Interviewer: The starting design is a 69-residue minibinder: PSPVERIIERNADFFDAVFPRSNVEVLFTIERDDDGNYRVTATKKGAKHPFLAYVVDEDGDVLREEPVQ

Its target is a non-specific serine/threonine protein kinase, or a portion of one: MSPQRCHPRRVTSGMVTSPQGGGIGGRVAIKIIDKSQLDAVNLEKIYREVQIMKMLDHPHIIKLYQVMETKSMLYLVTEFAKNGEIFDYLASHGRLSEAEARRKFWQILSAVEYCHGRKIVHRDLKAENLLLDNNMNIKIA

The predicted pose of the binder on its target:
């Protein structure tokens, strides 16, 4: 531990996460959770969700690459979805064609079936959790 | 450790300072540039452009701050 600051370290409960390709080949996102603002119940829920995220590897689910943690903060290094939330995208760019909507529906269904086949409890599928990557493919967060 | 790990470890005080002072959700991104360095950005939820960008080397040491659009 540096005397100048608290250094995050890799703290994973029996799960192994690693960046692909020996490091960053492209862009990653960092989601930061302030644990000090959470009660014990919500903190336990966050840790369970993180464990679930570590298990998931699907083209239409946001990949969790790495978890780092200090006493007060949790850092989730994840896949980056450049085009953001689908609702915000549609508000700015208009509705999808029927073919595009069908394609995105099948991508969501593929991800849901993947989770179901692994007996993972279905996540709350809100519009804010449906993201679009650079190629306009669905990434469920 | 990976370059992303080193960047986060070397700059944890910065991430902590930016995040705990904000009631607005902030997205951080890290992307390798053509020079082998890493561009770090912070963007408020809903914003089109980051409010902060800087470049670090593979060890996480800050090289420069960059203008944002």
């Amino acid at each position: 531990m540096s005397p100048q600051r608290c250094h995050p370290r890799r703290v994973t409960s029996g799960m192994v996460t690693s960046p692909q390709g020996g490091g960053i080949g492209g862009r990653v996102a960092i989601k930061i959770i302030d644990k000090s603002q959470l009660d014990a119940v919500n903190l336990e829920k966050i840790y369970r969700e993180v464990q679930i995220m570590k298990m998931l590897d699907h083209p239409h689910i946001i990949k969790l690459y790495q978890v780092m943690e200090t006493k007060s903060m949790l850092y989730l290094v994840t896949e980056f979805a450049k085009n953001g939330e689908i609702f915000d995208y549609l508000a700015s760019h208009g509705r999808l064609s029927e073919a595009e909507a069908r394609r995105k529906f099948w991508q969501i269904l593929s991800a849901v079936e993947y989770c179901h086949g692994r007996k993972i409890v279905h996540r709350d599928l809100k519009a804010e959790n449906l993201l679009l990557d650079n190629n306009m493919n669905i990434k469920i967060a | 450790p990976s370059p992303v790990e080193r960047i986060i470890e070397r700059n944890a005080d910065f991430f902590d300072a930016v995040f705990p002072r904000s009631n607005v959700e902030v997205l951080f991104t890290i992307e390798r540039d053509d020079d082998g360095n890493y561009r770090v950005t912070a963007t408020k939820k809903g914003a089109k452009h980051p409010f902060l960008a800087y470049v670090v080397d593979e060890d996480g040491d800050v090289l420069r701050e960059e203008p944002v659009q």

How do they fit together?

Designer: Every structure and binding outcome here is computed, and none is measured. The binder's first strand pairs with a target strand, its Phe28 and Ile30 making backbone hydrogen bonds to target Ile30 and Val28, respectively. Alongside, its first helix lays Val4, Ile8, Phe15 and Phe19 across a hydrophobic patch that includes target Ile30, Ile32, Met68 and Tyr75. Binder Glu5 and Asp16 hydrogen-bond to target Gln66 and Tyr75, and binder Glu31 forms a salt bridge with target Arg27.

Interviewer: Take that as the incumbent, the best design so far. Is complex formation favoured or disfavoured by N11D?

Designer: Strongly disfavoured, in the prediction. Asn11, in the binder's helix, has no steady target contact, yet with aspartate the binder cannot be placed reliably. The added negative charge may be unwelcome, but the contacts don't explain the loss.

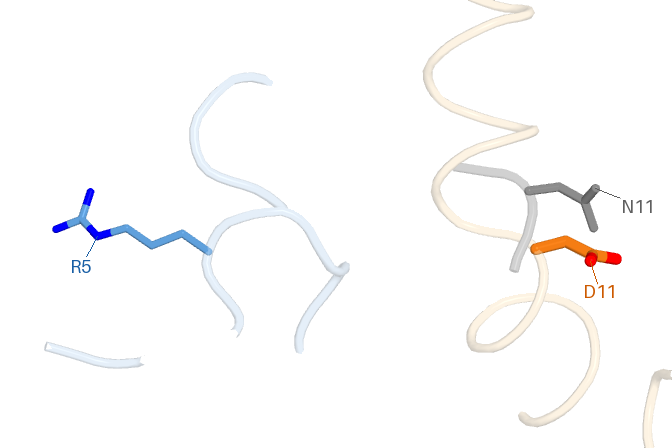
N11D near target Arg5, with the old side chain gray, the new one orange and target residues blue. Here and below, any dashes link polar atoms that lie close in one sampled model; only those that persist from model to model count as bonds in the text.

Interviewer: Would the F15V variant bind less well than the incumbent?

Designer: Yes, it is expected to bind less well. Phe15 reaches from the helix to target Ile32 and Tyr75, and valine leaves the binding arrangement uncertain. It is probably too short to cover that surface, and it also suits helices less.

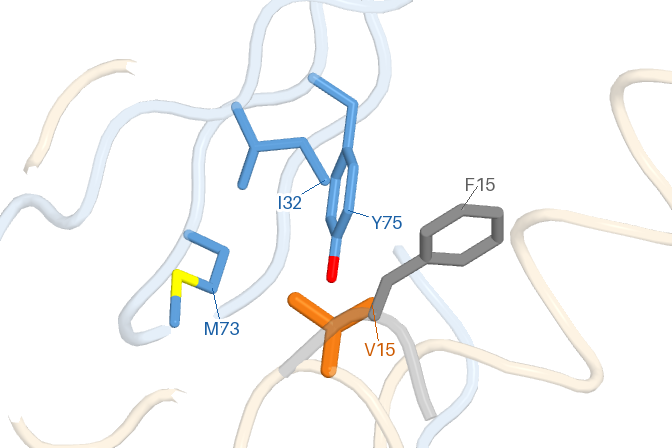
F15V with target Ile32, Met73 and Tyr75.

Interviewer: Is L27V harmful or helpful?

Designer: Neither, as modelled, so leucine stays. Leu27, on the pairing strand, rests against target Phe80, which valine only grazes. That particular contact seems to matter little.

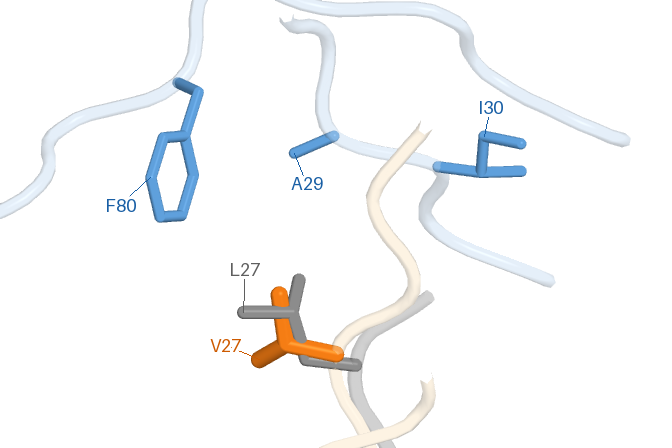
L27V with target Ala29, Ile30 and Phe80.

Interviewer: Does I30T favour or disfavour the complex?

Designer: It is predicted to disfavour it. The binder's Ile30 bonds through its backbone to target Val28 and lies against the target's own Ile30. With threonine, no dependable placement emerges. Both residues suit strands, so the likely cost is a smaller, more polar side chain at a hydrophobic spot.

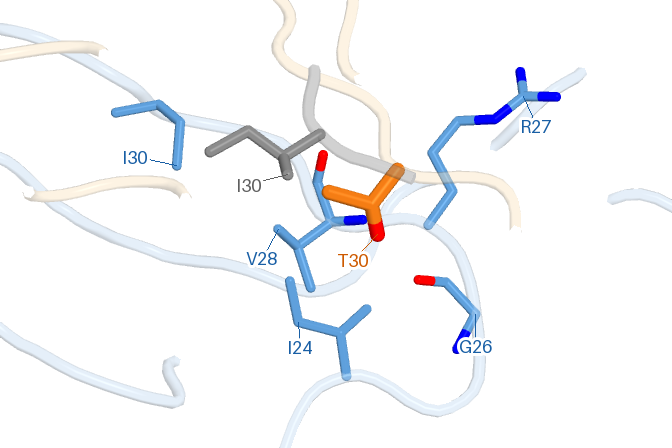
I30T laid onto the earlier design's pose, with target Ile24, Val28 and Ile30.

Interviewer: Would D33L weaken binding?

Designer: No, predicted binding is far better, and this becomes the incumbent. Neither residue at this first-strand position steadily touches the target, though binder Asp16 gains contact with target Met73. Leucine may stabilise the strand, or losing a negative charge may help; the contacts alone don't account for so large a gain.

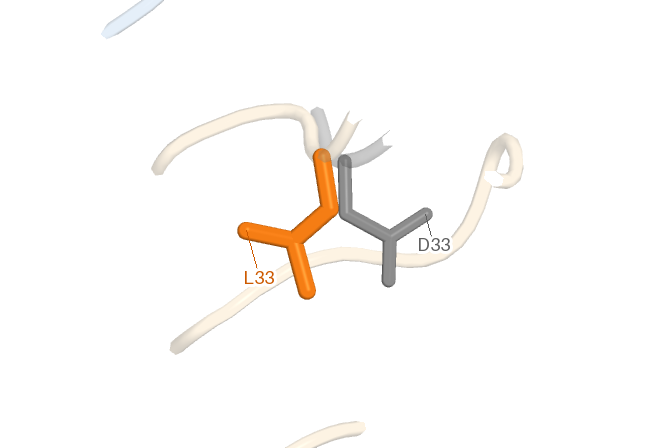
D33L, with no target residue close enough to draw.

Interviewer: With Leu33 in place, are I8M and T29Q together harmful or helpful?

Designer: Very harmful, the prediction suggests. Helix residue Ile8 nestles among target Ile30, Met68 and Tyr75, while strand residue Thr29 meets target Arg27 and Phe80. The variant has no trustworthy docked position. Both changes replace a branched side chain with a longer, flexible one, and the blame can't be divided.

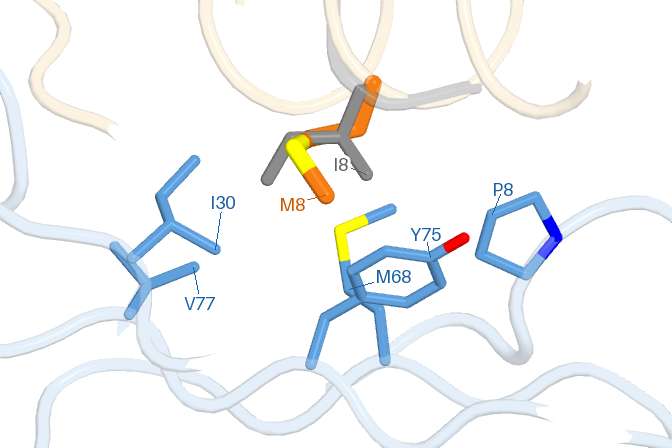
I8M with target Ile30, Met68, Tyr75 and Val77.

Interviewer: Is complex formation favoured or disfavoured by E31Y?

Designer: Heavily disfavoured, as computed. Tyrosine on the binder's strand still leans against target Arg27, but cannot make glutamate's salt bridge. That suggests the charge pairing matters more than simply touching the arginine.

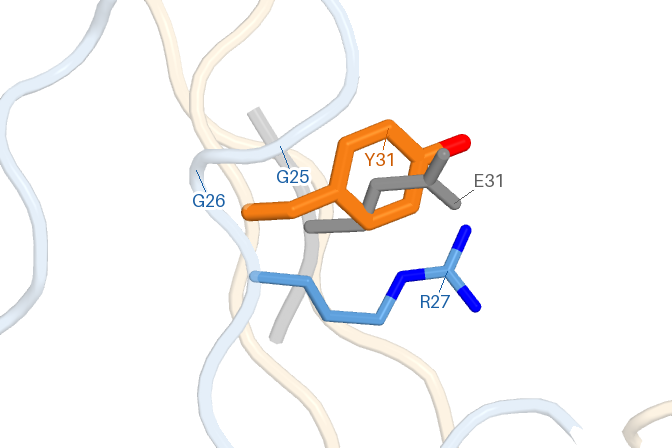
E31Y with target Gly25, Gly26 and Arg27.

Interviewer: Would a variant with A12R and F19V bind less well?

Designer: No, it is predicted to bind better, and both helix changes carry forward. Ala12 touches target Pro8, whereas arginine reaches target Thr70 and Tyr75. At position 19, valine keeps phenylalanine's contact with target Ile32 but loses target Asp34. The binder shifts, and its losses include Glu5's salt bridge to target Arg10 and Phe15's contact with target Tyr75. Neither change can take sole credit.

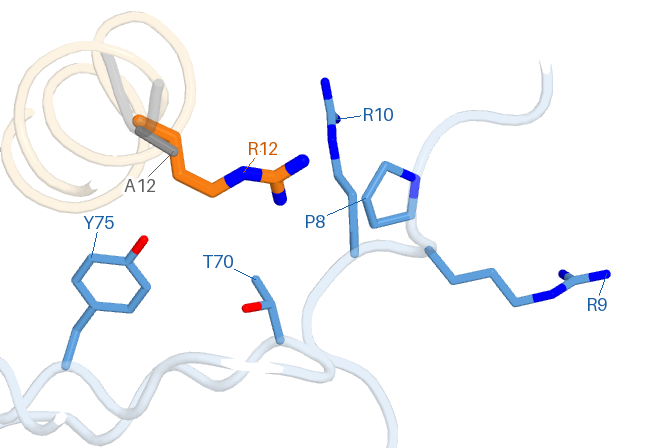
A12R with target Pro8, Arg10, Thr70 and Tyr75.

Interviewer: Is R12V, then, harmful or helpful?

Designer: Harmful, by the prediction. Valine loses target Thr70 and only brushes target Tyr75. Binder Glu5 and Phe15 recover the contacts just mentioned, but apparently without compensating. Arginine's long reach seems useful, and it stays.

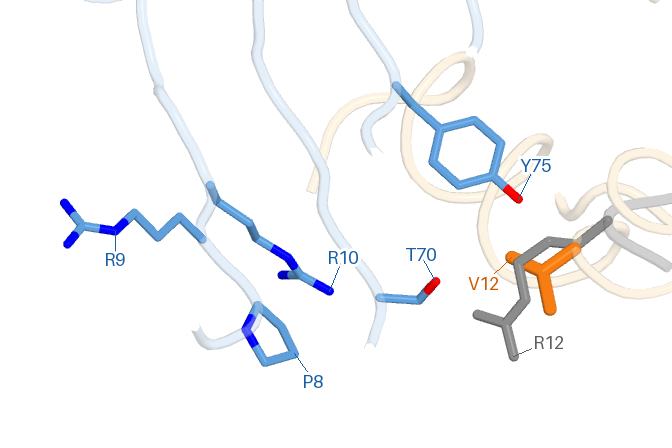
R12V with target Pro8, Arg10, Thr70 and Tyr75.

Interviewer: Do I8R and F28L together favour or disfavour the complex?

Designer: They sharply disfavour the modelled complex. Both side chains lose their packing against target Ile30, although Leu28 keeps the backbone hydrogen bond. The binder moves, and its Arg12 leaves target Thr70 and Tyr75. A charge in the hydrophobic patch, the loss of an aromatic ring, or both could be responsible.

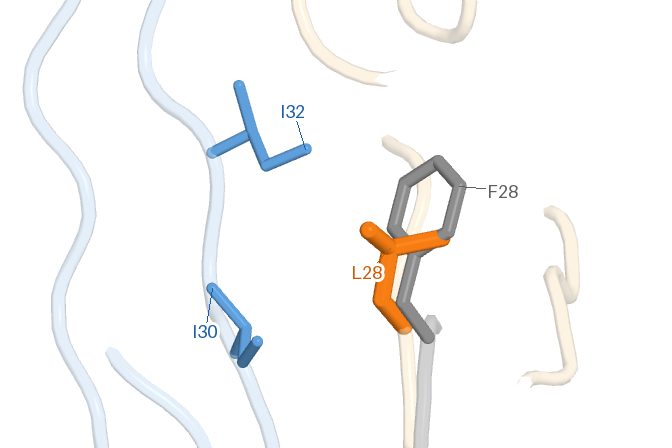
F28L with target Ile30 and Ile32.

Interviewer: Would the D16M variant bind less well than the incumbent?

Designer: Yes, far less well in the prediction. Methionine retains this helix position's contact with target Met73, but gives up aspartate's hydrogen bond to target Tyr75. The pose shifts, and binder Arg12 loses that tyrosine too. The hydrogen bond plausibly holds the helix in position.

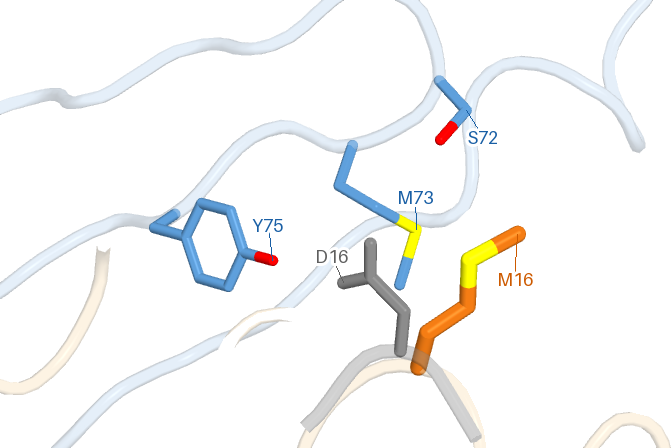
D16M with target Ser72, Met73 and Tyr75.

Interviewer: Is T29I harmful or helpful?

Designer: Harmful, as computed. In the incumbent, Thr29 touches only target Phe80; isoleucine adds target Arg27 and Ala29, and the binder shifts. The extra contacts don't explain the loss, though accommodating more bulk may disturb the fit.

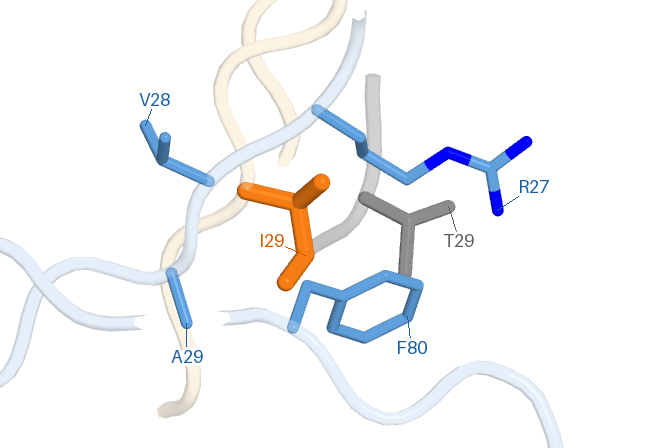
T29I with target Arg27, Ala29 and Phe80.

Interviewer: At the same position, is the complex favoured or disfavoured by T29Y?

Designer: Strongly disfavoured, according to the prediction. Where threonine sits beside target Phe80, tyrosine leaves the binder without a convincing placement. Along with isoleucine, and less directly the paired glutamine variant, this suggests a preference for a small side chain.

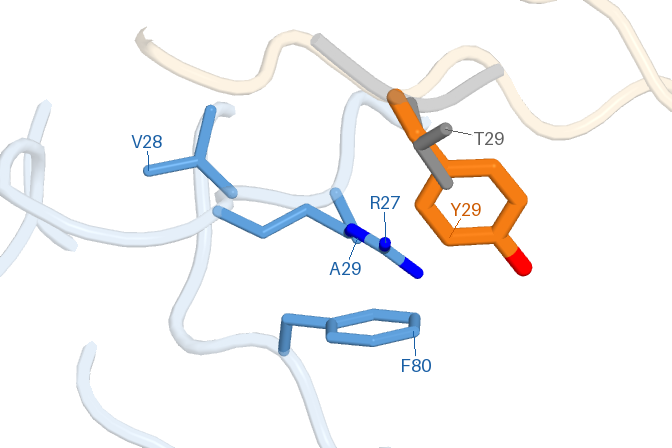
T29Y with target Arg27, Ala29 and Phe80.

Interviewer: Would I8V weaken binding?

Designer: Yes, predicted binding is weaker. Valine still meets target Met68 and Tyr75, but falls short of target Ile30, and binder Phe28 also loses its packing there. Removing a single carbon seems to loosen the cluster where helix, strand and target meet.

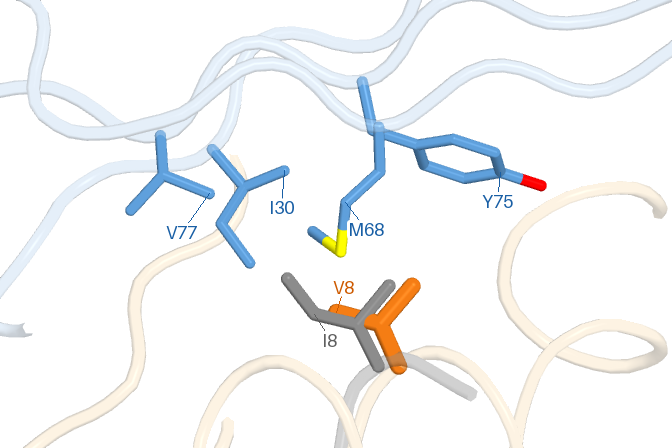
I8V with target Ile30, Met68, Tyr75 and Val77.

Interviewer: Is P20R harmful or helpful?

Designer: Very helpful, as modelled, and this is the new incumbent. Pro20, late in the helix, makes no steady target contact. Arginine forms a salt bridge with target Asp34, hydrogen-bonds to target Ser72 and lies along target Met73. The binder adjusts, bringing its Leu27 against target Lys31. Arginine seems well matched here, offering a nonpolar stem to the methionine and a charged tip to the polar groups.

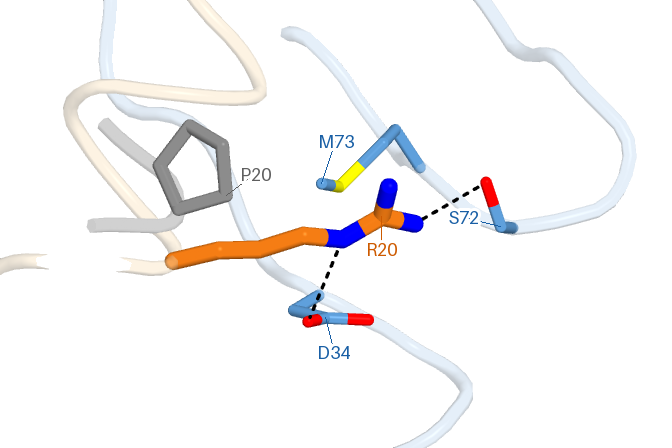
P20R with target Asp34, Ser72 and Met73.

Interviewer: Is complex formation favoured or disfavoured by F15P?

Designer: Greatly disfavoured, in the prediction. Phe15 rests on target Ile32, which proline scarcely reaches. The binder shifts, and its Leu27 loses target Lys31. Proline lacks the backbone hydrogen that helical bonding needs and, like valine earlier, removes the large ring, so both shape and packing may suffer.

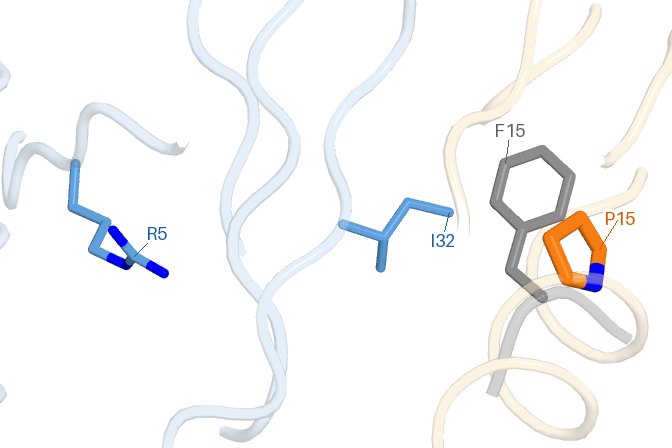
F15P with target Arg5 and Ile32.

Interviewer: Would the P3S variant bind less well?

Designer: No, it is expected to bind about as well, and the incumbent stands. Neither proline nor serine, early in the helix, steadily touches the target, which may explain the tolerance despite a shift in pose.

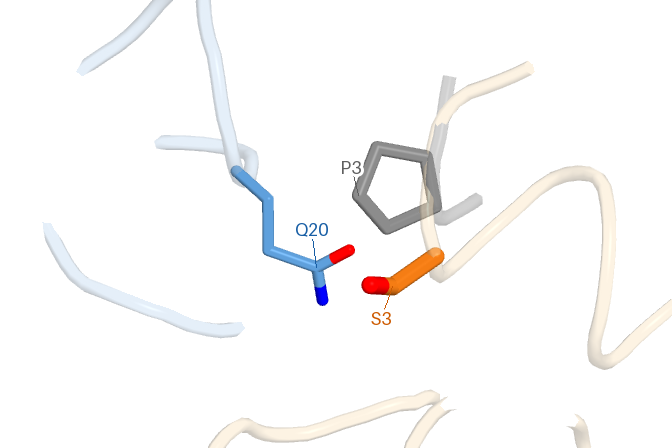
P3S near target Gln20.

Interviewer: Which design comes out best overall?

Designer: The one carrying A12R, F19V, P20R and D33L. It has a confidently modelled interface and is predicted to bind far better than the start: PSPVERIIERNRDFFDAVVRRSNVEVLFTIERLDDGNYRVTATKKGAKHPFLAYVVDEDGDVLREEPVQ

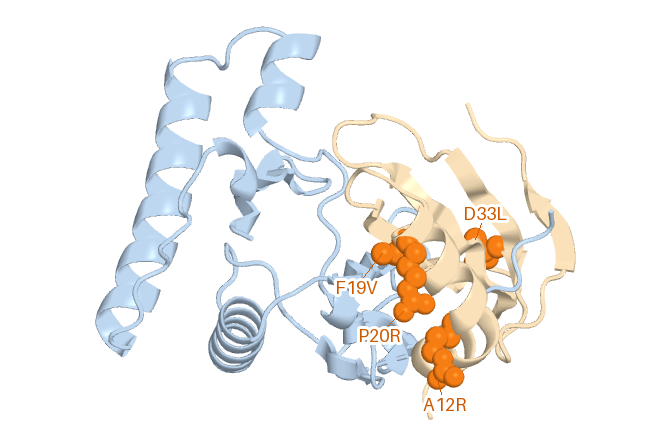
The whole final complex, with the target pale blue, the binder pale orange and side chains that differ from the start as orange spheres.

Interviewer: What does this target want from a binder?

Designer: The predictions favour a strand paired with the target's backbone, beside a helix that helps cover target Ile30, Ile32, Met68 and Tyr75. That calls for substantial hydrophobic side chains on the binder: isoleucine at 8 and 30, phenylalanine at 15, and possibly phenylalanine at 28, which is never changed alone.

Around this core, they favour matched partners: binder Asp16 for target Tyr75, binder Arg20 for target Asp34 and Ser72, and binder Arg12 reaching target Thr70 and Tyr75. Binder Glu31 is preferred beside target Arg27, although the final model shows contact without the salt bridge. Leucine is favoured over aspartate at binder position 33, even without touching the target.

On the binder, the predictions argue against shrinking the core residues, enlarging Thr29, putting aspartate at 11 or proline at 15, and trading the acids at 16 and 31 for hydrophobic bulk. Positions 3 and 27 appear to tolerate at least modest changes.